Scientist: Which surface does this antibody Fv cover on its target, an Actinomycetes glutaredoxin?

Colleague: A patch of strands with neighbouring helices and loops, where acidic side chains lie beside hydrophobic ones.

Scientist: Here is the target: MDHQVLLLTRAGCGLCATAAATLDALAAELGMRWESVDVDIAAEGGQPALRAEYGDRLPVVLLDGVEHSYWEVDEAQLRKDLS

And the starting binder: VH: EVQLVESGGGLVQPGGSLRLSCAASGFTISSATMNWVRQAPGKGLEWVGEIRSKEQGGTTHYAESVKGRFTISRDDSKNSLYLQMNSLKTEDTAVYYCARTEPGVDRRHRLYITLDPWGQGTTVTVSS VL: DIVMTQTPLSLSVTPGQPASISCKSSQSLSRSKGLPSLNWVLQKPGQSPQRLIYEYSNLESGVPDRFSGSGSGTDFTLKISRVEAEDVGVYYCMQTSSYPTFGQGTKLEIK

The predicted pose of the binder on its target:
């Protein structure tokens, strides 16, 4: 039942802000933890792989390192997978 | 150069209040979860609480020992983090540090979290 | 809360000799098949804490390779292959798999 939820983002991304708000509401409801990573900042810090793999479809939700959705949070499926 | 500098420490009586500040330079706090950690004289480190970025909902979480008495806030336009401490007790006497949550991923894209950088600290003494 | 237990709490070492510090967590830190978010923080005398090791085995930039971290699950170890005078201070393990908690600290002194 312990899962890692990661939101991949970019600065100035409106869909990223919407996805973050959805995850924040889910976290409050379900008691889950989640985190975000800006792919451009990560790349400049020596970790370019996330931008290379996901940068064309941000935001991306990773569940335990596996792509779960892009552009939006698949809330129904995420609730199912976190239970 | 990435730095965190705390200020606002001092001597205060039990039951009093004090507000600490943490100014960041070399990076913007707007995208980061920020933390307060304290160290009582001669003792180890104790996490006090966090405030998440506005993008992450701006929510706060506190250690049980300070919940209801301490409030963390941020002012992203001033690149600053704050700790409002009310109903202070002698056991709140400590050096207070701010620290940034730094997320990262491993080669399988799994999240890890750490704290870096740490500030220089500011001393709070709660004494009659 | 995840309780972190360090042993020993104090360590006195002759320069050039190895040192080893154990850190045990009350719950597994290897959650969701991820790597443990176990960190080592060093506080040198009169200084603020500084990150030494993150994700249990990754050395912070500038940390000598005589330092190493290892472990899994609930058991983690910091090793110094050859202690030098600049290594004195208090070493804390810190877990960040949940809201942060710290071990009690291990004071390293030169004999």
């Amino acid at each position: 039942m312990d899962h890692q939820v990661l939101l991949l983002t970019r600065a100035g991304c409106g869909l990223c802000a919407t996805a973050a708000a959805t995850l924040d509401a889910l976290a409050a409801e379900l008691g889950m933890r989640w985190e975000s990573v800006d792919v451009d900042i990560a790349a400049e810090g020596g970790q370019p792989a996330l931008r290379a793999e996901y940068g064309d479809r941000l935001p991306v939700v990773l569940l335990d390192g596996v792509e779960h959705s892009y552009w939006e949070v698949d809330e129904a499926q995420l609730r199912k997978d976190l239970s | 150069e990435v730095q965190l500098v705390e200020s606002g420490g001092g001597l205060v009586q039990p039951g009093g209040s004090l507000r600490l500040s943490c100014a960041a330079s070399g990076f913007t706090i707007s995208s980061a979860t920020m933390n307060w950690v304290r160290q009582a004289p001669g003792k180890g480190l104790e996490w006090v609480g966090e405030i998440r970025s506005k993008e992450q909902g701006g929510t706060t979480h506190y250690a049980e020992s300070v919940k209801g008495r301490f409030t963390i806030s941020r002012d992203d336009s001033k690149n600053s983090l704050y700790l409002q401490m009310n109903s202070l007790k002698t056991e709140d006497t400590a050096v207070y540090y701010c620290a940034r949550t730094e997320p990262g991923v491993d080669r399988r894209h799994r999240l890890y979290i750490t704290l870096d950088p740490w500030g220089q600290g500011t001393t709070v003494t709660v004494s009659s | 809360d995840i309780v972190m237990t360090q042993t020993p709490l104090s360590l006195s070492v002759t320069p050039g000799q190895p040192a080893s510090i154990s850190c045990k967590s009350s719950q597994s830190l290897s959650r969701s098949k991820g790597l443990p978010s176990l960190n080592w923080v060093l506080q040198k005398p009169g200084q603020s804490p500084q990150r030494l090791i993150y994700e249990y085995s990754n050395l912070e930039s500038g940390v000598p390779d005589r330092f190493s971290g290892s472990g899994s699950g609930t058991d983690f170890t910091l090793k110094i292959s050859r202690v030098e005078a600049e290594d004195v201070g208090v070493y804390y393990c810190m877990q960040t798999s949940s809201y942060p908690t710290f071990g009690q600290g291990t004071k390293l002194e030169i004999k």

Colleague: Every structure and binding effect we discuss is computed, not measured. H: and L: mark the binder's heavy and light chains, target residues have no prefix, and numbering is sequential along each chain.

Scientist: H:V105 in CDR-H3 rests against L50. Is V to N at position H:105 bad news?

Colleague: Yes, predicted binding suffers, so the starting design remains the incumbent. The mutant has no reliable pose, but an amide probably suits that leucine less than valine does.

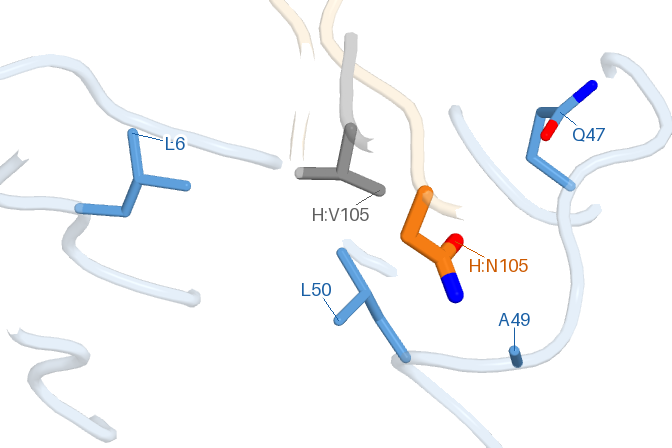
V to N at position H:105 near L50, with old side chains gray, new ones orange and target residues blue. In every panel, a dashed line is a polar contact in that particular model; the description keeps to bonds found in a majority of the models.

Scientist: Next come P to N at position H:103, R to S at H:108 and H to P at H:109. The proline contacts E35 and V37, the arginine grazes G65, and the histidine meets L50 and hydrogen-bonds to Y54. Does this mutant hold tighter?

Colleague: Seemingly not; its predicted grip loosens. Its contacts are uncertain, though relocating a proline may distort CDR-H3.

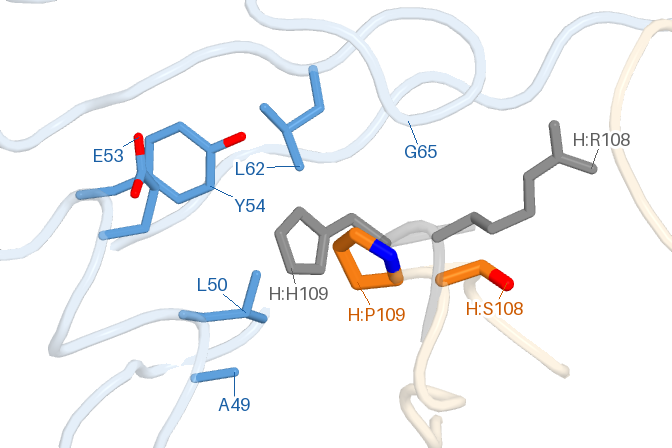
H to P at position H:109 and R to S at H:108, near Y54 and G65.

Scientist: Take H to K at position H:109, beside Y54, with E to N at H:55, Y to T at H:112 and S to D at L:97, which skim A20, Q47 and R33 respectively. Harmful or helpful?

Colleague: Harmful, by prediction. Without a dependable structure, no single replacement takes the blame.

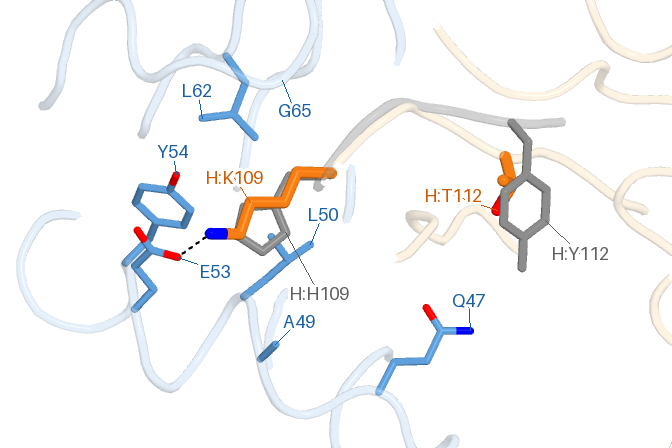
H to K at position H:109 and Y to T at H:112, near Q47 and Y54.

Scientist: H:Q56 in CDR-H2 lies against W34 and hydrogen-bonds to E35 and S36. Your verdict on Q to F at position H:56, plus S to R at L:97 and Y to K at L:99, both bordering R33?

Colleague: A predicted hindrance. The pose is unresolved, but phenylalanine's side chain cannot supply those hydrogen bonds.

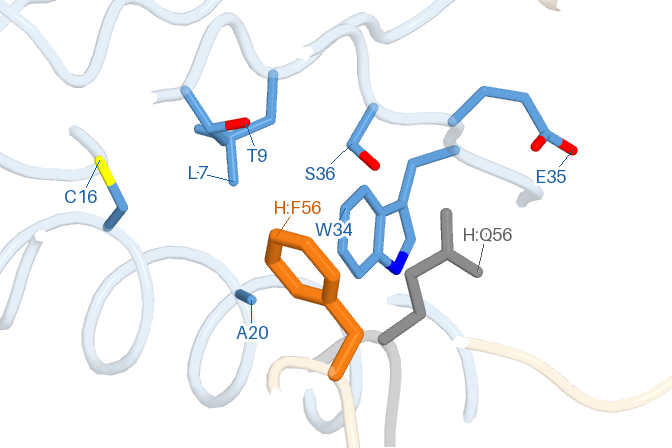
Q to F at position H:56, near W34, E35 and S36.

Scientist: Consider Q to Y at position H:56, R to S at H:108, R to Y at H:110 and L to K at H:111. H:R110 brushes D64, while H:L111 nestles against Q4, L6 and E35. Worth synthesizing for tighter binding?

Colleague: No, it is expected to bind worse. No clear pose emerges; lysine's charge may be unwelcome beside L6.

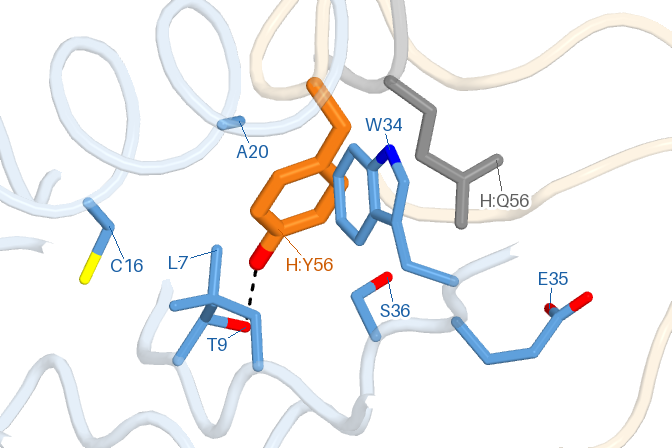
Q to Y at position H:56, near W34 and S36.

Scientist: What's the likely effect of T to S at position H:33, G to Y at H:57 and L to D at H:111? The first two originals lightly touch E35 and D24, respectively.

Colleague: A predicted loss. Placement is uncertain, but aspartate would trade the leucine's hydrophobic contact for a negative charge near E35.

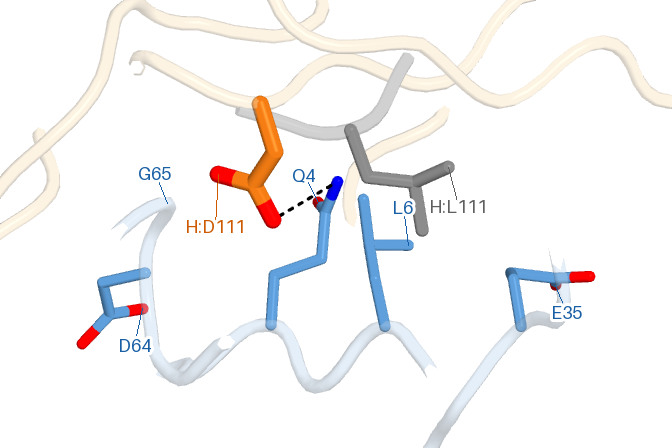
L to D at position H:111, near Q4, L6 and E35.

Scientist: H:E55 in CDR-H2 scarcely reaches T9, A20 and W34. Is E to I at position H:55 bad news?

Colleague: No, good news: predicted binding rises, and this becomes the incumbent. Isoleucine settles against T9, C16 and A20, a largely nonpolar patch that probably prefers a hydrocarbon to a carboxylate.

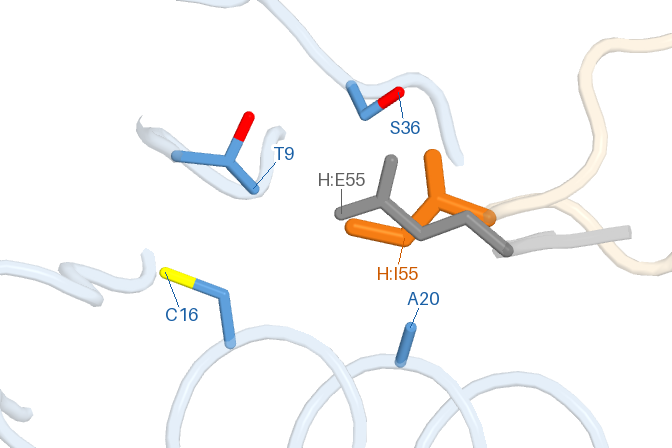
E to I at position H:55, near T9, C16 and A20.

Scientist: Now Q to T at position H:56, R to L at H:108, H to L at H:109 and K to H at L:33. The heavy-chain originals touch W34, G65 and Y54, and the lysine forms a salt bridge with D64. A tighter hold?

Colleague: Seemingly not; the modelled grip stays similar, so the incumbent stands. The pose shifts, leaving H:T56 and H:L109 with faint contacts and H:L108 with nothing steady. L:H33 hydrogen-bonds to D64's backbone, and fresh contacts, including H:S31 with D38, may offset the losses.

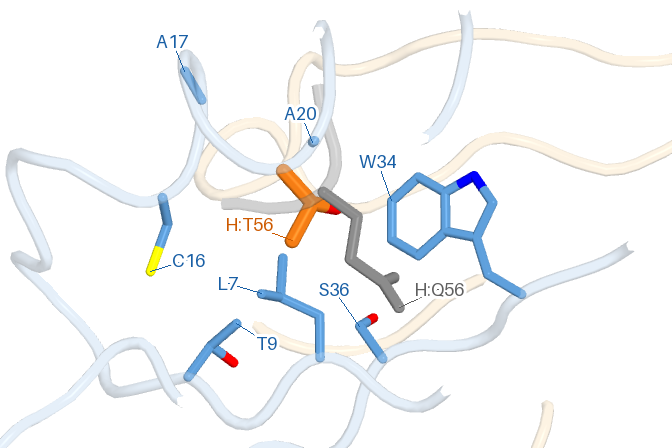
Q to T at position H:56 near W34 and S36, with the old binder laid onto the new pose.

Scientist: H:R52 pairs with E35 and bonds to W34's backbone, though it sits near the positive R33. Are R to Y at position H:52, Q to V at H:56 and R to Q at H:110 harmful or helpful?

Colleague: Very harmful, the prediction says. The new contacts are unknown, but losing the E35 salt bridge plausibly contributes.

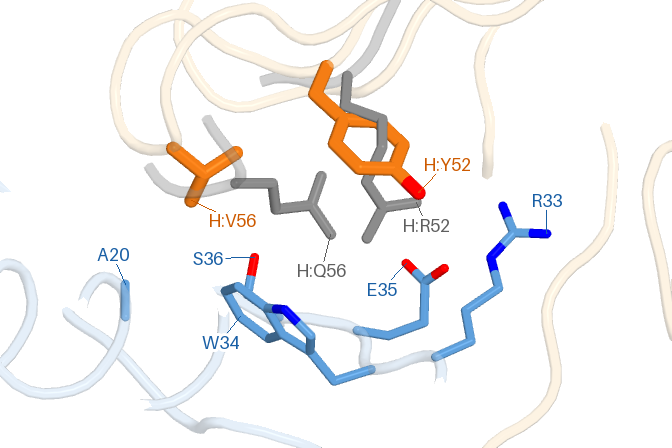
Q to V at position H:56 and R to Y at H:52, near W34 and E35, laid onto the earlier pose.

Scientist: Your verdict on L to R at position H:111, I to Y at H:113, S to A at L:32 and Y to W at L:99? Both heavy-chain residues contact E35, the serine Q4, and the tyrosine R33.

Colleague: A large predicted hindrance, with no trustworthy pose. Bulkier side chains may crowd the target's strands.

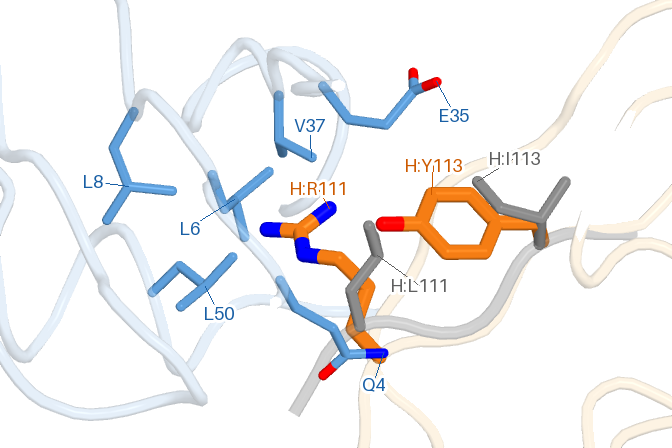
L to R at position H:111 and I to Y at H:113, near L6 and E35, laid onto the earlier pose.

Scientist: Next are R to K at position H:52, G to S at H:57, P to Q at H:103 and R to L at H:110. In order, the originals pair with E35, graze D24, lean on V37 and brush D64. Worth synthesizing?

Colleague: Yes, likely worth it: predicted binding improves, making this the incumbent. In a shifted pose, H:K52 keeps the E35 bridge without crowding R33's charge, H:Q103 adds a hydrogen bond to S36's backbone, and H:L110 lies against D64. H:S57 still only grazes D24. H:R100 gains a salt bridge to E44 while H:E50 loses one to R33, so the credit is hard to divide.

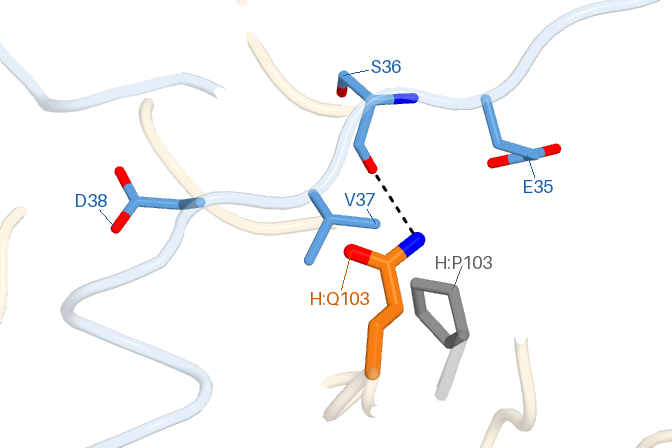
P to Q at position H:103, near S36 and V37.

Scientist: H:S31 skims D38 and I41, H:Q56 now hydrogen-bonds to S36 and W34's backbone, and H:H109 bonds to Y54. What's the likely effect of S to K at position H:31, Q to T at H:56 and H to V at H:109?

Colleague: A large predicted loss. The geometry is unsettled, but threonine may be too short to make glutamine's bonds in this incumbent's pose.

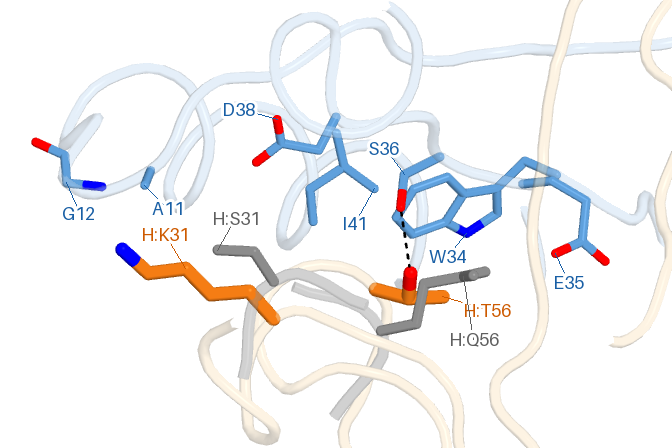
Q to T at position H:56 and S to K at H:31, near W34 and D38.

Scientist: At those same sites, take S to M at position H:31, Q to T at H:56 and H to F at H:109, adding K to H at L:33, D64's partner. Bad news?

Colleague: Yes, predicted binding suffers badly. No firm pose explains it, although shortening H:Q56 is again a suspect.

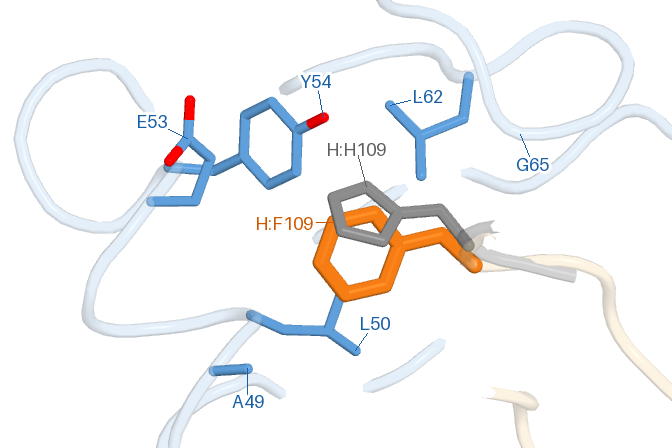
H to F at position H:109, near L50, Y54 and G65.

Scientist: How about S to E at position H:31, E to T at H:102, V to M at H:105 and L to R at H:110? The last three originals contact G45, L50 and D64, respectively. Does it hold tighter?

Colleague: Seemingly not; its computed grip loosens sharply. The binder shifts, and H:M105 reaches both L50 and Y54, but H:T102 and H:R110 find no stable partner. H:E31 approaches the negative D38 and the E44 bridge disappears, so electrostatics may be responsible.

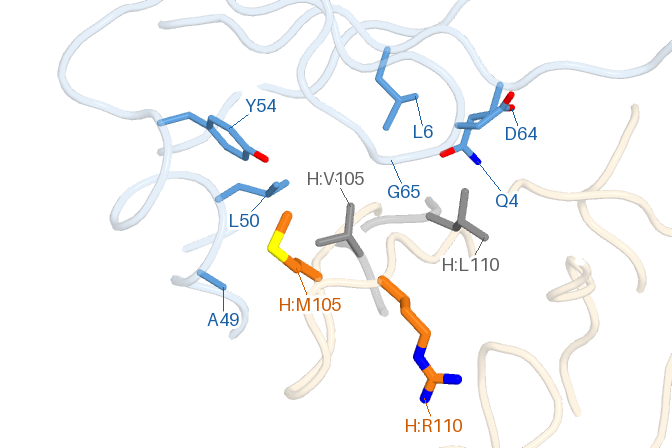
V to M at position H:105 and L to R at H:110, near L50, Y54 and D64.

Scientist: Consider G to I at position H:104, H to N at H:109 and R to L at L:31. The glycine grazes Q47, the histidine contacts Y54 and G65, and the arginine now lacks a steady partner. Harmful or helpful?

Colleague: Very helpful, by prediction, and it becomes the incumbent. H:N109 rests against L50 and G65, giving up the Y54 bond, and L:L31 meets D2. H:I104 hardly touches Q47, yet the backbones of both its neighbours now hydrogen-bond to that residue. Replacing glycine may steady the loop, though no mutant isolates this.

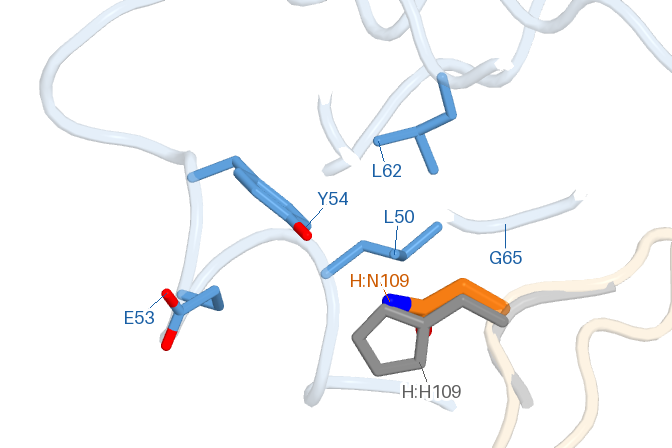
H to N at position H:109, near L50, Y54 and G65.

Scientist: Which design comes out best overall?

Colleague: That one, predicted to bind far better than the start: VH: EVQLVESGGGLVQPGGSLRLSCAASGFTISSATMNWVRQAPGKGLEWVGEIKSKIQSGTTHYAESVKGRFTISRDDSKNSLYLQMNSLKTEDTAVYYCARTEQIVDRRNLLYITLDPWGQGTTVTVSS VL: DIVMTQTPLSLSVTPGQPASISCKSSQSLSLSKGLPSLNWVLQKPGQSPQRLIYEYSNLESGVPDRFSGSGSGTDFTLKISRVEAEDVGVYYCMQTSSYPTFGQGTKLEIK

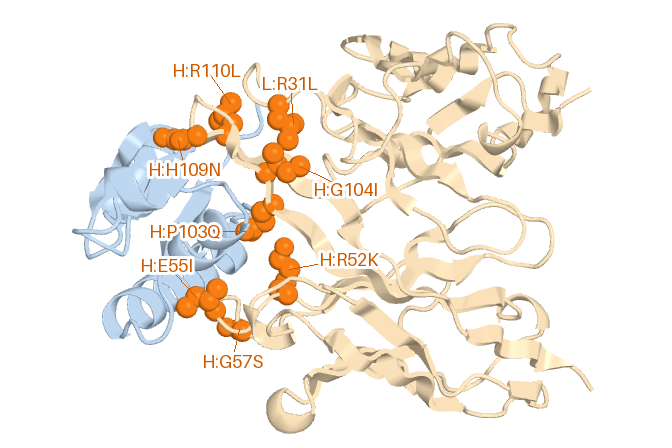
The final complex, with the target pale blue, the binder pale orange and side chains that differ from the start as orange spheres.

Scientist: So what does this target want from a binder?

Colleague: In CDR-H2, the predictions favor a positive charge at H:52 for E35, glutamine at H:56 for W34's backbone, and a hydrophobic side chain at H:55 for C16 and A20, the only gain traced to a single replacement. Serine at H:57 ends up hydrogen-bonding to D24.

In CDR-H3, they favor a hydrogen-bonding side chain at H:103 for S36, a backbone that reaches Q47, valine at H:105 and asparagine at H:109 around L50, and leucines at H:110 and H:111 against D64 and L6. Leucine at L:31 and serine at L:32 cover D2 and D64.

They disfavor asparagine at H:105. Judging only from combined replacements, they also argue against charge at H:111, aromatics at H:52 or H:56, and an acid at H:31 facing D38.